A nanobody against a Campylobacter YafQ family toxin

The surface covered by this nanobody was a patchwork of helices, strands and loops, where an exposed phenylalanine and a pair of prolines lay among charged side chains. It belonged to a YafQ family toxin from a type II toxin-antitoxin system of Campylobacter. Every structure and outcome that follows was predicted by computer, and none was tested in the laboratory.

Target sequence: MSREILFTKSYKKDIKKYKNKPEILKEINEVINKLARDEVLEPRFFDHQLKGNESEFRECHIKPDLLLKYKKNDVLFILIAVRLGLHSQIF

Starting nanobody: QVQLVESGGGLVQAGGSLRLSCAASGFSISTSFVYWYRQAPGKEREWVAAINTFTGDTRYADSVKGRFTISRDNAKNTVYLQMNSLKPEDTAVYYCNVDPSTAYTPSRIYWGQGTQVTVSA

Predicted structure:
């Protein structure tokens, strides 16, 4: 059973930086699809809940320096891809 | 030119400690996913520990949590696995695996040759 996947306006802007990089686009999409299937991410993704007033969001690492910020809504059964960016840009 | 060299393995009695090293040359380990795997005879290779050397974040398999510590020294281009409270079931060849690919810089994944750890009862 797979969640419906929604992309924020910010994510749609973020992903444009990678439009000509098919290998990383494939990796990003594979991680998003795993999350949509509620698969447990491998340890290398360092998946974790954000702190403070961002505690509704989670974050994982596609690359050591590349982060995916996301949120799951269990009532609507959706996965929201919120932001994608370099660690220095998000952190 | 690119090389990963594991060291620090050996024979140790149960309850003992060893520190494994994974030293890289020919590339920087400072923005990498680095893993330790182990393989006992007749078994599949299993993941043991991971570190994101860029952030310092770590993860451990349940079987080693609390006993093993993965760490990095980016200045020495080296990742370590400190293994405490060793048990006979920790006996295996331990492999270092490094993925130095970044957001914009693709790279191949590198494996070390492995170092033997033997824990006697």
């Amino acid at each position: 059973m797979s969640r419906e996947i929604l992309f924020t306006k910010s994510y749609k802007k973020d992903i444009k930086k990678y439009k000509n990089k098919p290998e990383i686009l494939k990796e990003i999409n594979e991680v998003i699809n795993k999350l949509a299937r509620d698969e447990v991410l491998e340890p290398r993704f360092f998946d974790h809940q954000l702190k403070g007033n961002e505690s509704e969001f989670r974050e994982c690492h596609i690359k050591p320096d590349l982060l995916l910020k996301y949120k799951k809504n269990d009532v609507l059964f959706i996965l929201i891809a919120v932001r994608l960016g370099l660690h220095s840009q998000i952190f | 030119q690119v090389q990963l060299v594991e060291s620090g393995g050996g024979l140790v009695q149960a309850g003992g400690s060893l520190r494994l090293s994974c030293a890289a040359s020919g590339f920087s380990i400072s923005t990498s996913f680095v893993y330790w795997y182990r393989q006992a005879p007749g078994k599949e290779r299993e993941w043991v520990a991971a570190i994101n050397t860029f952030t310092g974040d770590t993860r451990y398999a349940d079987s080693v949590k609390g006993r093993f510590t993965i760490s990095r020294d980016n200045a020495k281009n080296t990742v370590y696995l400190q293994m405490n409270s060793l048990k006979p079931e920790d006996t295996a060849v331990y492999y270092c695996n490094v993925d130095p690919s970044t957001a914009y810089t693709p790279s191949r994944i590198y494996w070390g040759q492995g170092t033997q750890v033997t824990v006697s009862a």

Residues are numbered sequentially along each chain, without an antibody numbering scheme. Each design made one substitution in the nanobody and was compared with the baseline, the best design up to that point.

We begin in CDR3 with S101Y, at a serine that rested against the target's K63. The modelled interaction got weaker, and the serine stayed. The tyrosine variant could not be placed reliably on the toxin, so its contacts were unknown. A plausible reading is that there was too little room beside the lysine for an aromatic ring.

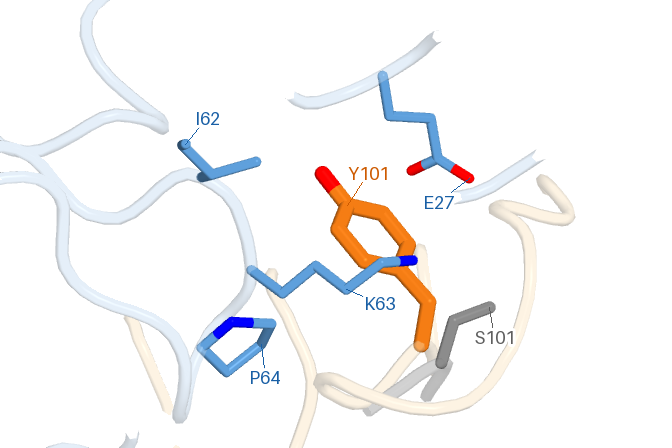
S101Y is shown with the target's E27, I62, K63 and P64, with the old side chain in gray, the new one in orange and target residues in blue. Here and below, any dashes link polar atoms that lie close in one sampled model; the text goes by what most predictions agree on, which may be fewer bonds.

Next door, T102S removed a methyl group from a threonine that only grazed the target's K63 and D65. The modelled interaction was essentially unchanged, and the baseline stood. Serine grazed the same residues, suggesting that the methyl had contributed little.

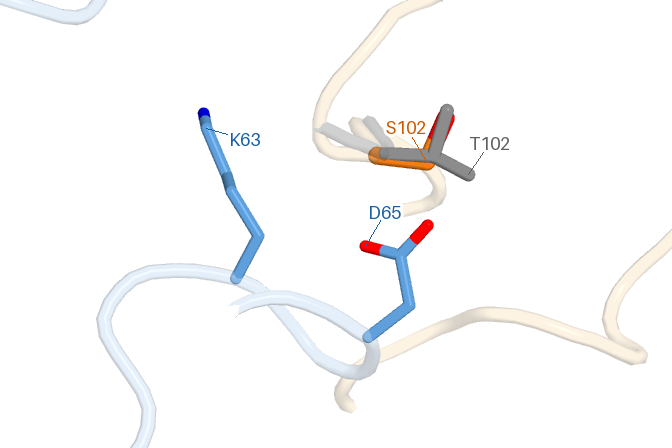
T102S is shown beside the target's K63 and D65.

In CDR1, S32G took away a side chain that just brushed the target's P64. This weakened the modelled interaction and was dropped. No dependable pose emerged, and so faint an original contact hardly explained the loss. Glycine may have loosened the loop that presented the nanobody's F33.

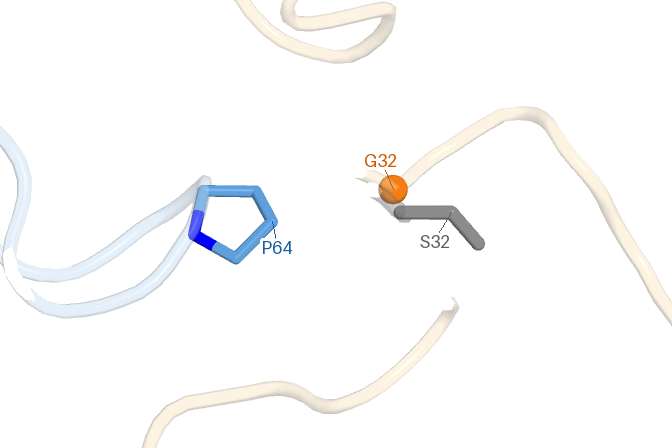
S32G is shown near the target's P64.

F33 itself lay against the target's F46, the strand residues H61, I62 and K63, and P64. F33Y added a hydroxyl to its ring. The modelled interaction got weaker, so phenylalanine remained. The variant's position on the toxin was uncertain, but a ring so closely surrounded may have had neither space nor a hydrogen bond partner for the extra polar group.

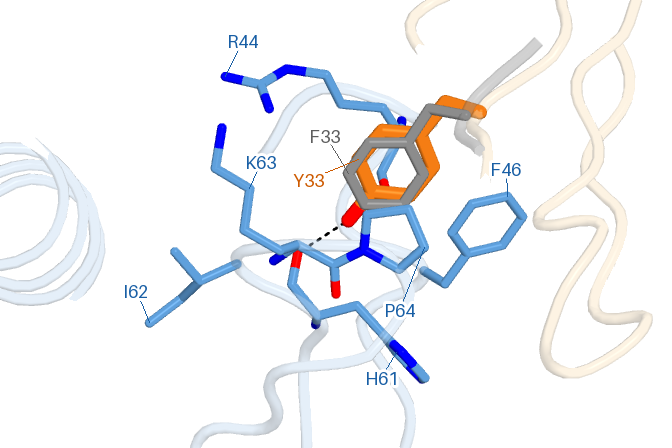
F33Y is shown among the target's R44, F46, H61, I62, K63 and P64.

Moving to CDR2, N52S shortened an asparagine that packed against the target's F46 and P64 and made a hydrogen bond to the P64 backbone. The result was a weaker modelled interaction, and the substitution was set aside. There was no trustworthy pose to inspect, though serine may have been too short to fill the space the asparagine occupied.

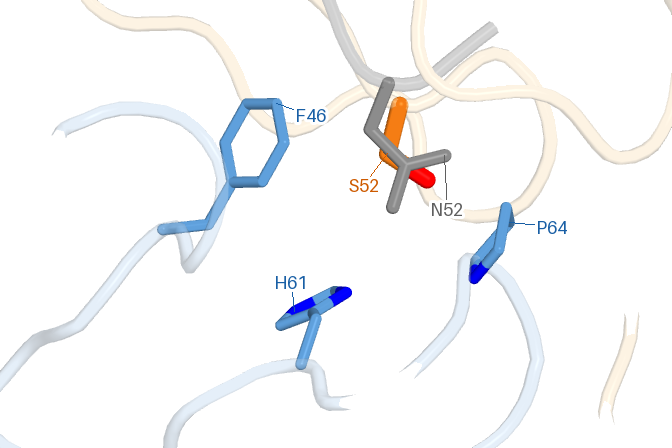
N52S is shown with the target's F46, H61 and P64.

N52L replaced that same asparagine, with its packing and its hydrogen bond, by a nonpolar residue of similar size. The modelled interaction stayed about level, and asparagine was retained. Since leucine's side chain cannot form hydrogen bonds, the two designs together hinted that bulk mattered here more than polarity. That inference was tentative, because the leucine variant also lacked a reliable pose.

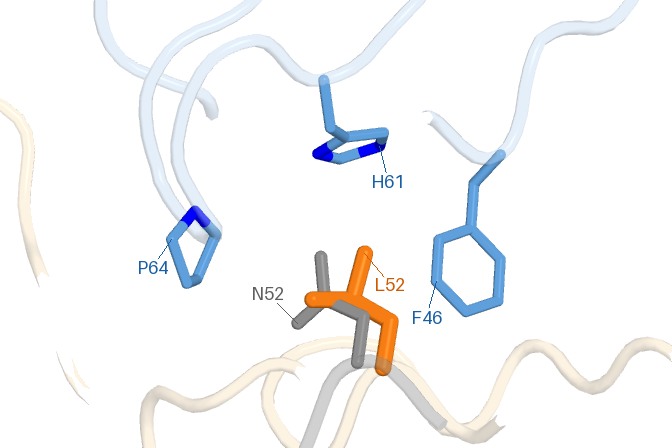
N52L is shown with the target's F46, H61 and P64.

Further along, the nanobody's R59 lay against the target's P43 and F46 and made hydrogen bonds to the backbone of F46 and D47. With R59Y, the modelled interaction became weaker, and the baseline held. The new arrangement could not be established. Arginine offers several hydrogen bond donors on a long, flexible chain, and a rigid tyrosine probably could not reach that backbone in the same way.

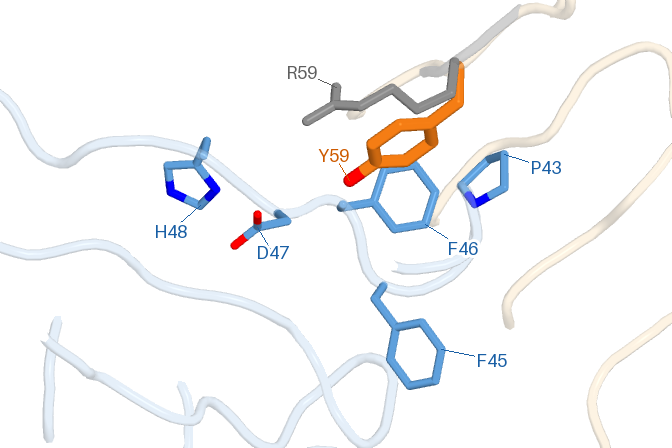
R59Y, laid onto the earlier design's pose, is shown with the target's P43, F45, F46, D47 and H48.

T58D put a negative charge where threonine had made only glancing contact with the target's F46. It made no real difference to the modelled interaction and was not kept. Aspartate touched F46 just as lightly, as one would expect of a position at the margin of the interface.

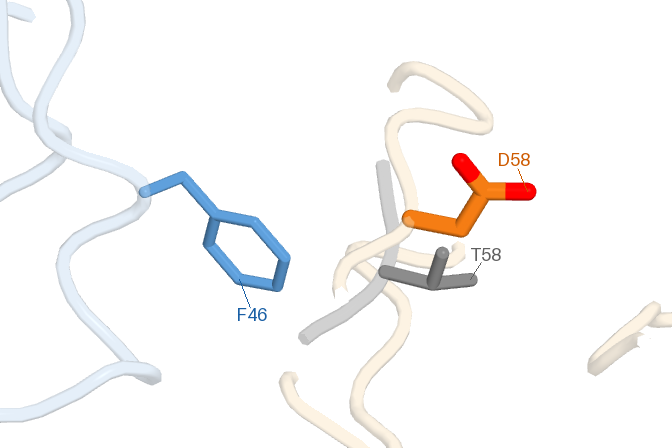
T58D is shown near the target's F46.

F33D returned to the phenylalanine nestled between the target's F46 and the stretch from H61 to P64. The modelled interaction weakened, and the ring was again retained. The variant had no convincing placement. Aspartate would have given up broad nonpolar packing and brought a charge into a sheltered spot. Taken with the tyrosine result, this suggested a site suited to a wholly nonpolar ring.

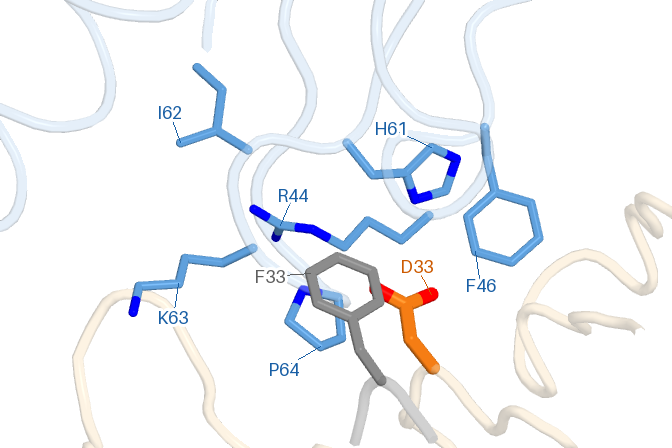
F33D is shown among the target's R44, F46, H61, I62, K63 and P64.

Back in CDR3, A103D changed an alanine whose backbone made a hydrogen bond to the target's D65 and which packed against L66. Here the modelled interaction got weaker, and alanine stayed. With the pose in doubt, the reason could only be inferred: a larger, negative side chain would be poorly suited to a spot beside a leucine and another aspartate.

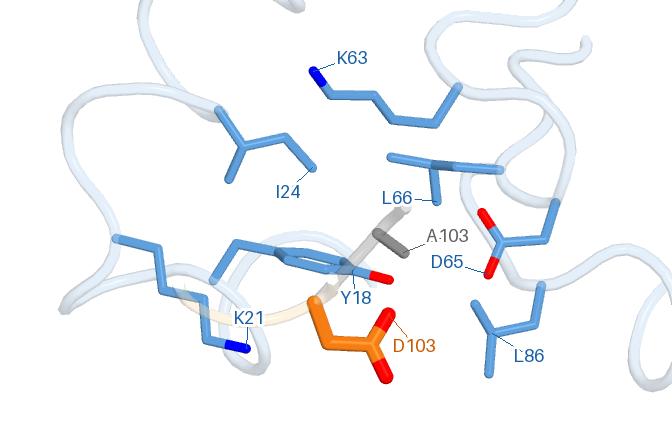
A103D, laid onto the earlier design's pose, is shown with the target's Y18, K21, I24, K63, D65, L66 and L86.

A103P put proline at the same link to the target's D65 and L66. A weaker modelled interaction followed, leaving the baseline as it was. This variant, too, could not be positioned with confidence. Proline has no backbone NH to donate and restricts the shape of a loop, so it may have disrupted the bond to D65. Both replacements were also bulkier than alanine, and simple crowding could have affected either.

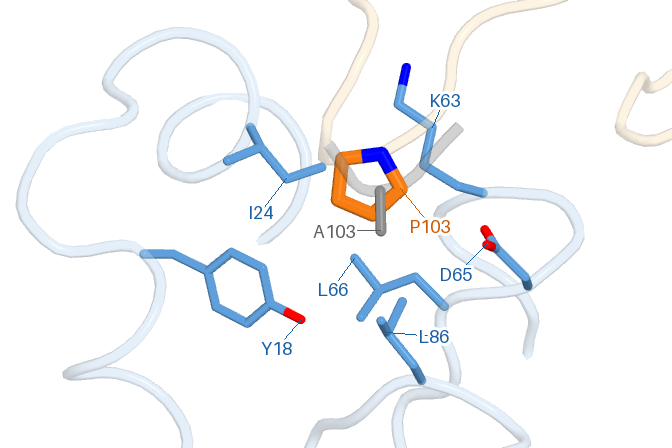
A103P is shown with the target's Y18, I24, K63, D65, L66 and L86.

In CDR2, A50V added two methyl groups to an alanine that scarcely reached the target's F46. The modelled interaction got much stronger, and this design became the baseline. Valine packed against the target's P43, R44 and F46, and the nanobody's F33 now met R44 as well. The branched side chain probably filled a gap, matching the nonpolar surfaces of the proline, the phenylalanine and the arginine's carbon chain.

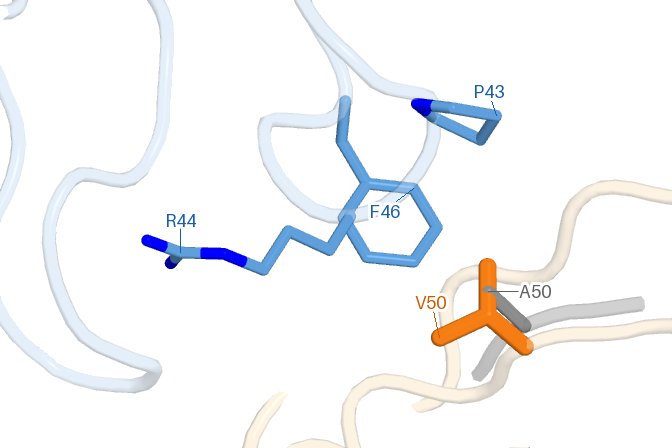
A50V is shown with the target's P43, R44 and F46.

With V50 in place, Y35Q replaced a CDR1 tyrosine that packed against the target's R44. The modelled interaction grew stronger, and Q35 joined V50 in the baseline. Glutamine touched R44 only lightly, and the nanobody's R59 lost its packing against the target's P43, so the contacts did not explain the gain. Perhaps a slimmer, more flexible side chain left the arginine more room to settle.

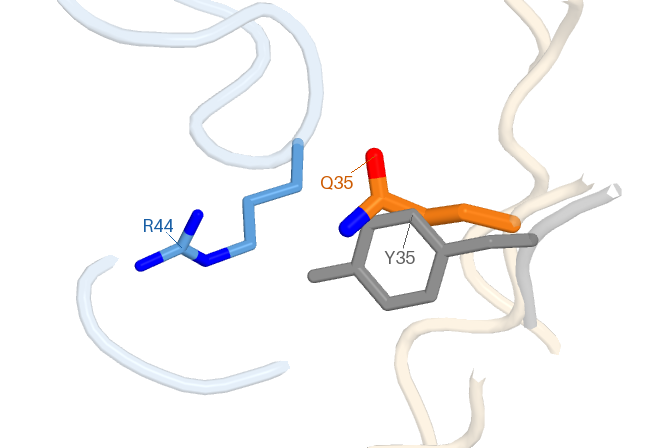
Y35Q is shown beside the target's R44.

The CDR2 residue F54 covered the target's P64, D65 and H87, and F54P exchanged it for proline. That made the modelled interaction weaker, so it was not carried forward. Proline kept contact with P64 alone, and the nanobody's T31 also lost its packing against P64. The compact ring was apparently too short to span this patch and may have shifted the surrounding loops.

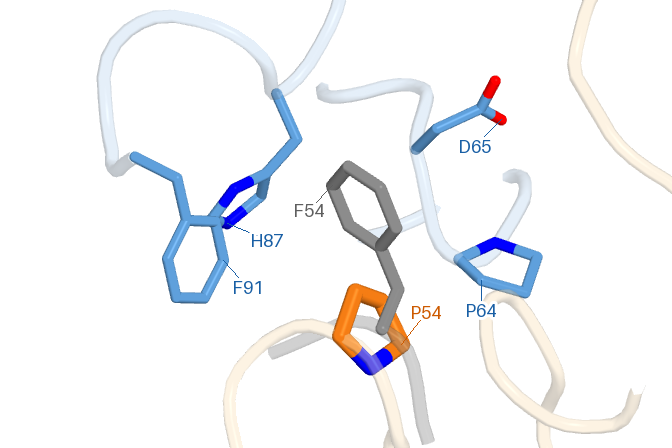
F54P is shown with the target's P64, D65, H87 and F91.

F54M offered a long, flexible side chain in place of the same ring over the target's P64, D65 and H87. The modelled interaction held steady, and phenylalanine stayed in the baseline. Methionine reached all the same partners, which suggested that the position needed length and nonpolar surface more than aromatic character.

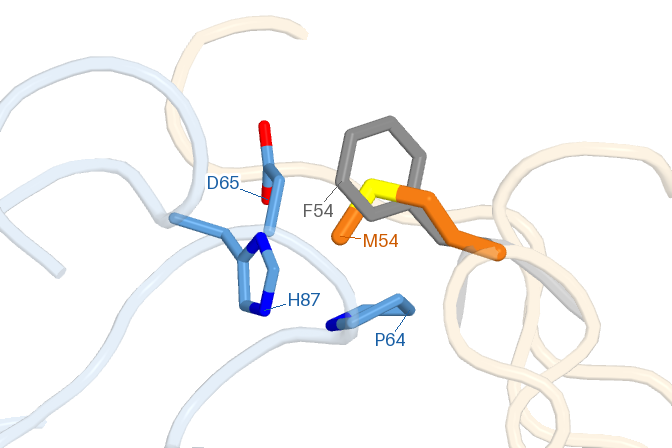
F54M is shown with the target's P64, D65 and H87.

S101G removed the side chain of the CDR3 serine that rested against the target's K63. The modelled interaction got stronger, and glycine entered the baseline. It only skimmed the target's K63 and P64, so direct packing was an unlikely cause. Given the earlier result with tyrosine, this position seemed short of space, and glycine may also have let the loop bend into a better fit.

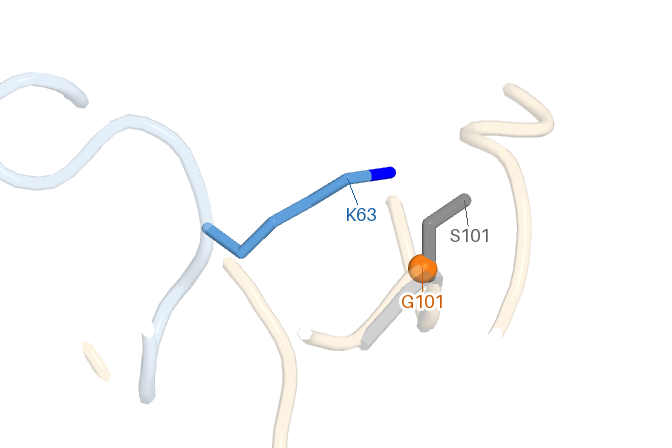
S101G is shown beside the target's K63.

That design was the best overall. It carried Y35Q, A50V and S101G, and its modelled interaction was much stronger than that of the starting nanobody.

Final nanobody: QVQLVESGGGLVQAGGSLRLSCAASGFSISTSFVQWYRQAPGKEREWVAVINTFTGDTRYADSVKGRFTISRDNAKNTVYLQMNSLKPEDTAVYYCNVDPGTAYTPSRIYWGQGTQVTVSA

Its interface was predicted with confidence. In CDR3, the backbones of A103, T105 and S107 had gained hydrogen bonds to the target's Y18, K63 and E27, respectively, and P106 lay against the target's E23. The nanobody's Y104 kept its contact with the target's L86 but no longer packed against Y18 or K21. Elsewhere, the nanobody's N52 bonded to the target's H61, T55 met H87, and Q35 rested against R44. These differences could not be assigned to any single substitution.

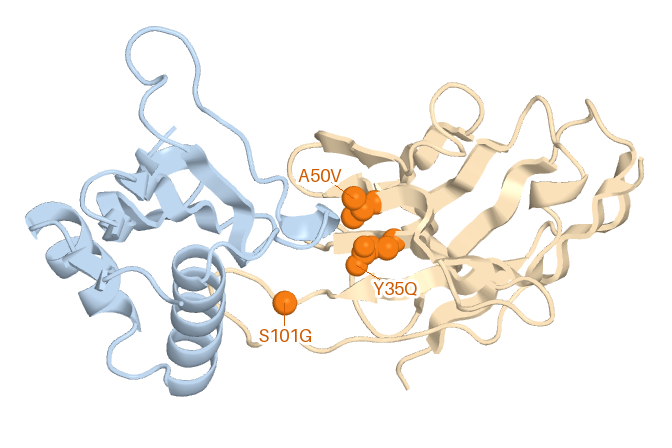
The whole final complex is shown with the target in pale blue, the nanobody in pale orange and the side chains that differ from the start as orange spheres.

So what did this target want from a binder? The predictions favored nonpolar packing around the target's F46 and P64, supplied by phenylalanine at nanobody position 33 and valine at 50, with a long nonpolar residue such as phenylalanine or methionine at 54 reaching toward the target's H87. Around that core they favored asparagine or perhaps another residue of its size at 52, arginine at 59 to bond with the target's backbone, and glutamine over tyrosine at 35. In CDR3 they favored glycine at 101 and alanine at 103, in a loop that bonded to the toxin through its backbone. Positions 58 and 102 tolerated the substitutions tried. The things to avoid, by these predictions, were polar groups at 33, glycine at 32, serine at 52, tyrosine at 59 or 101, aspartate at 103, and proline at 54 or 103.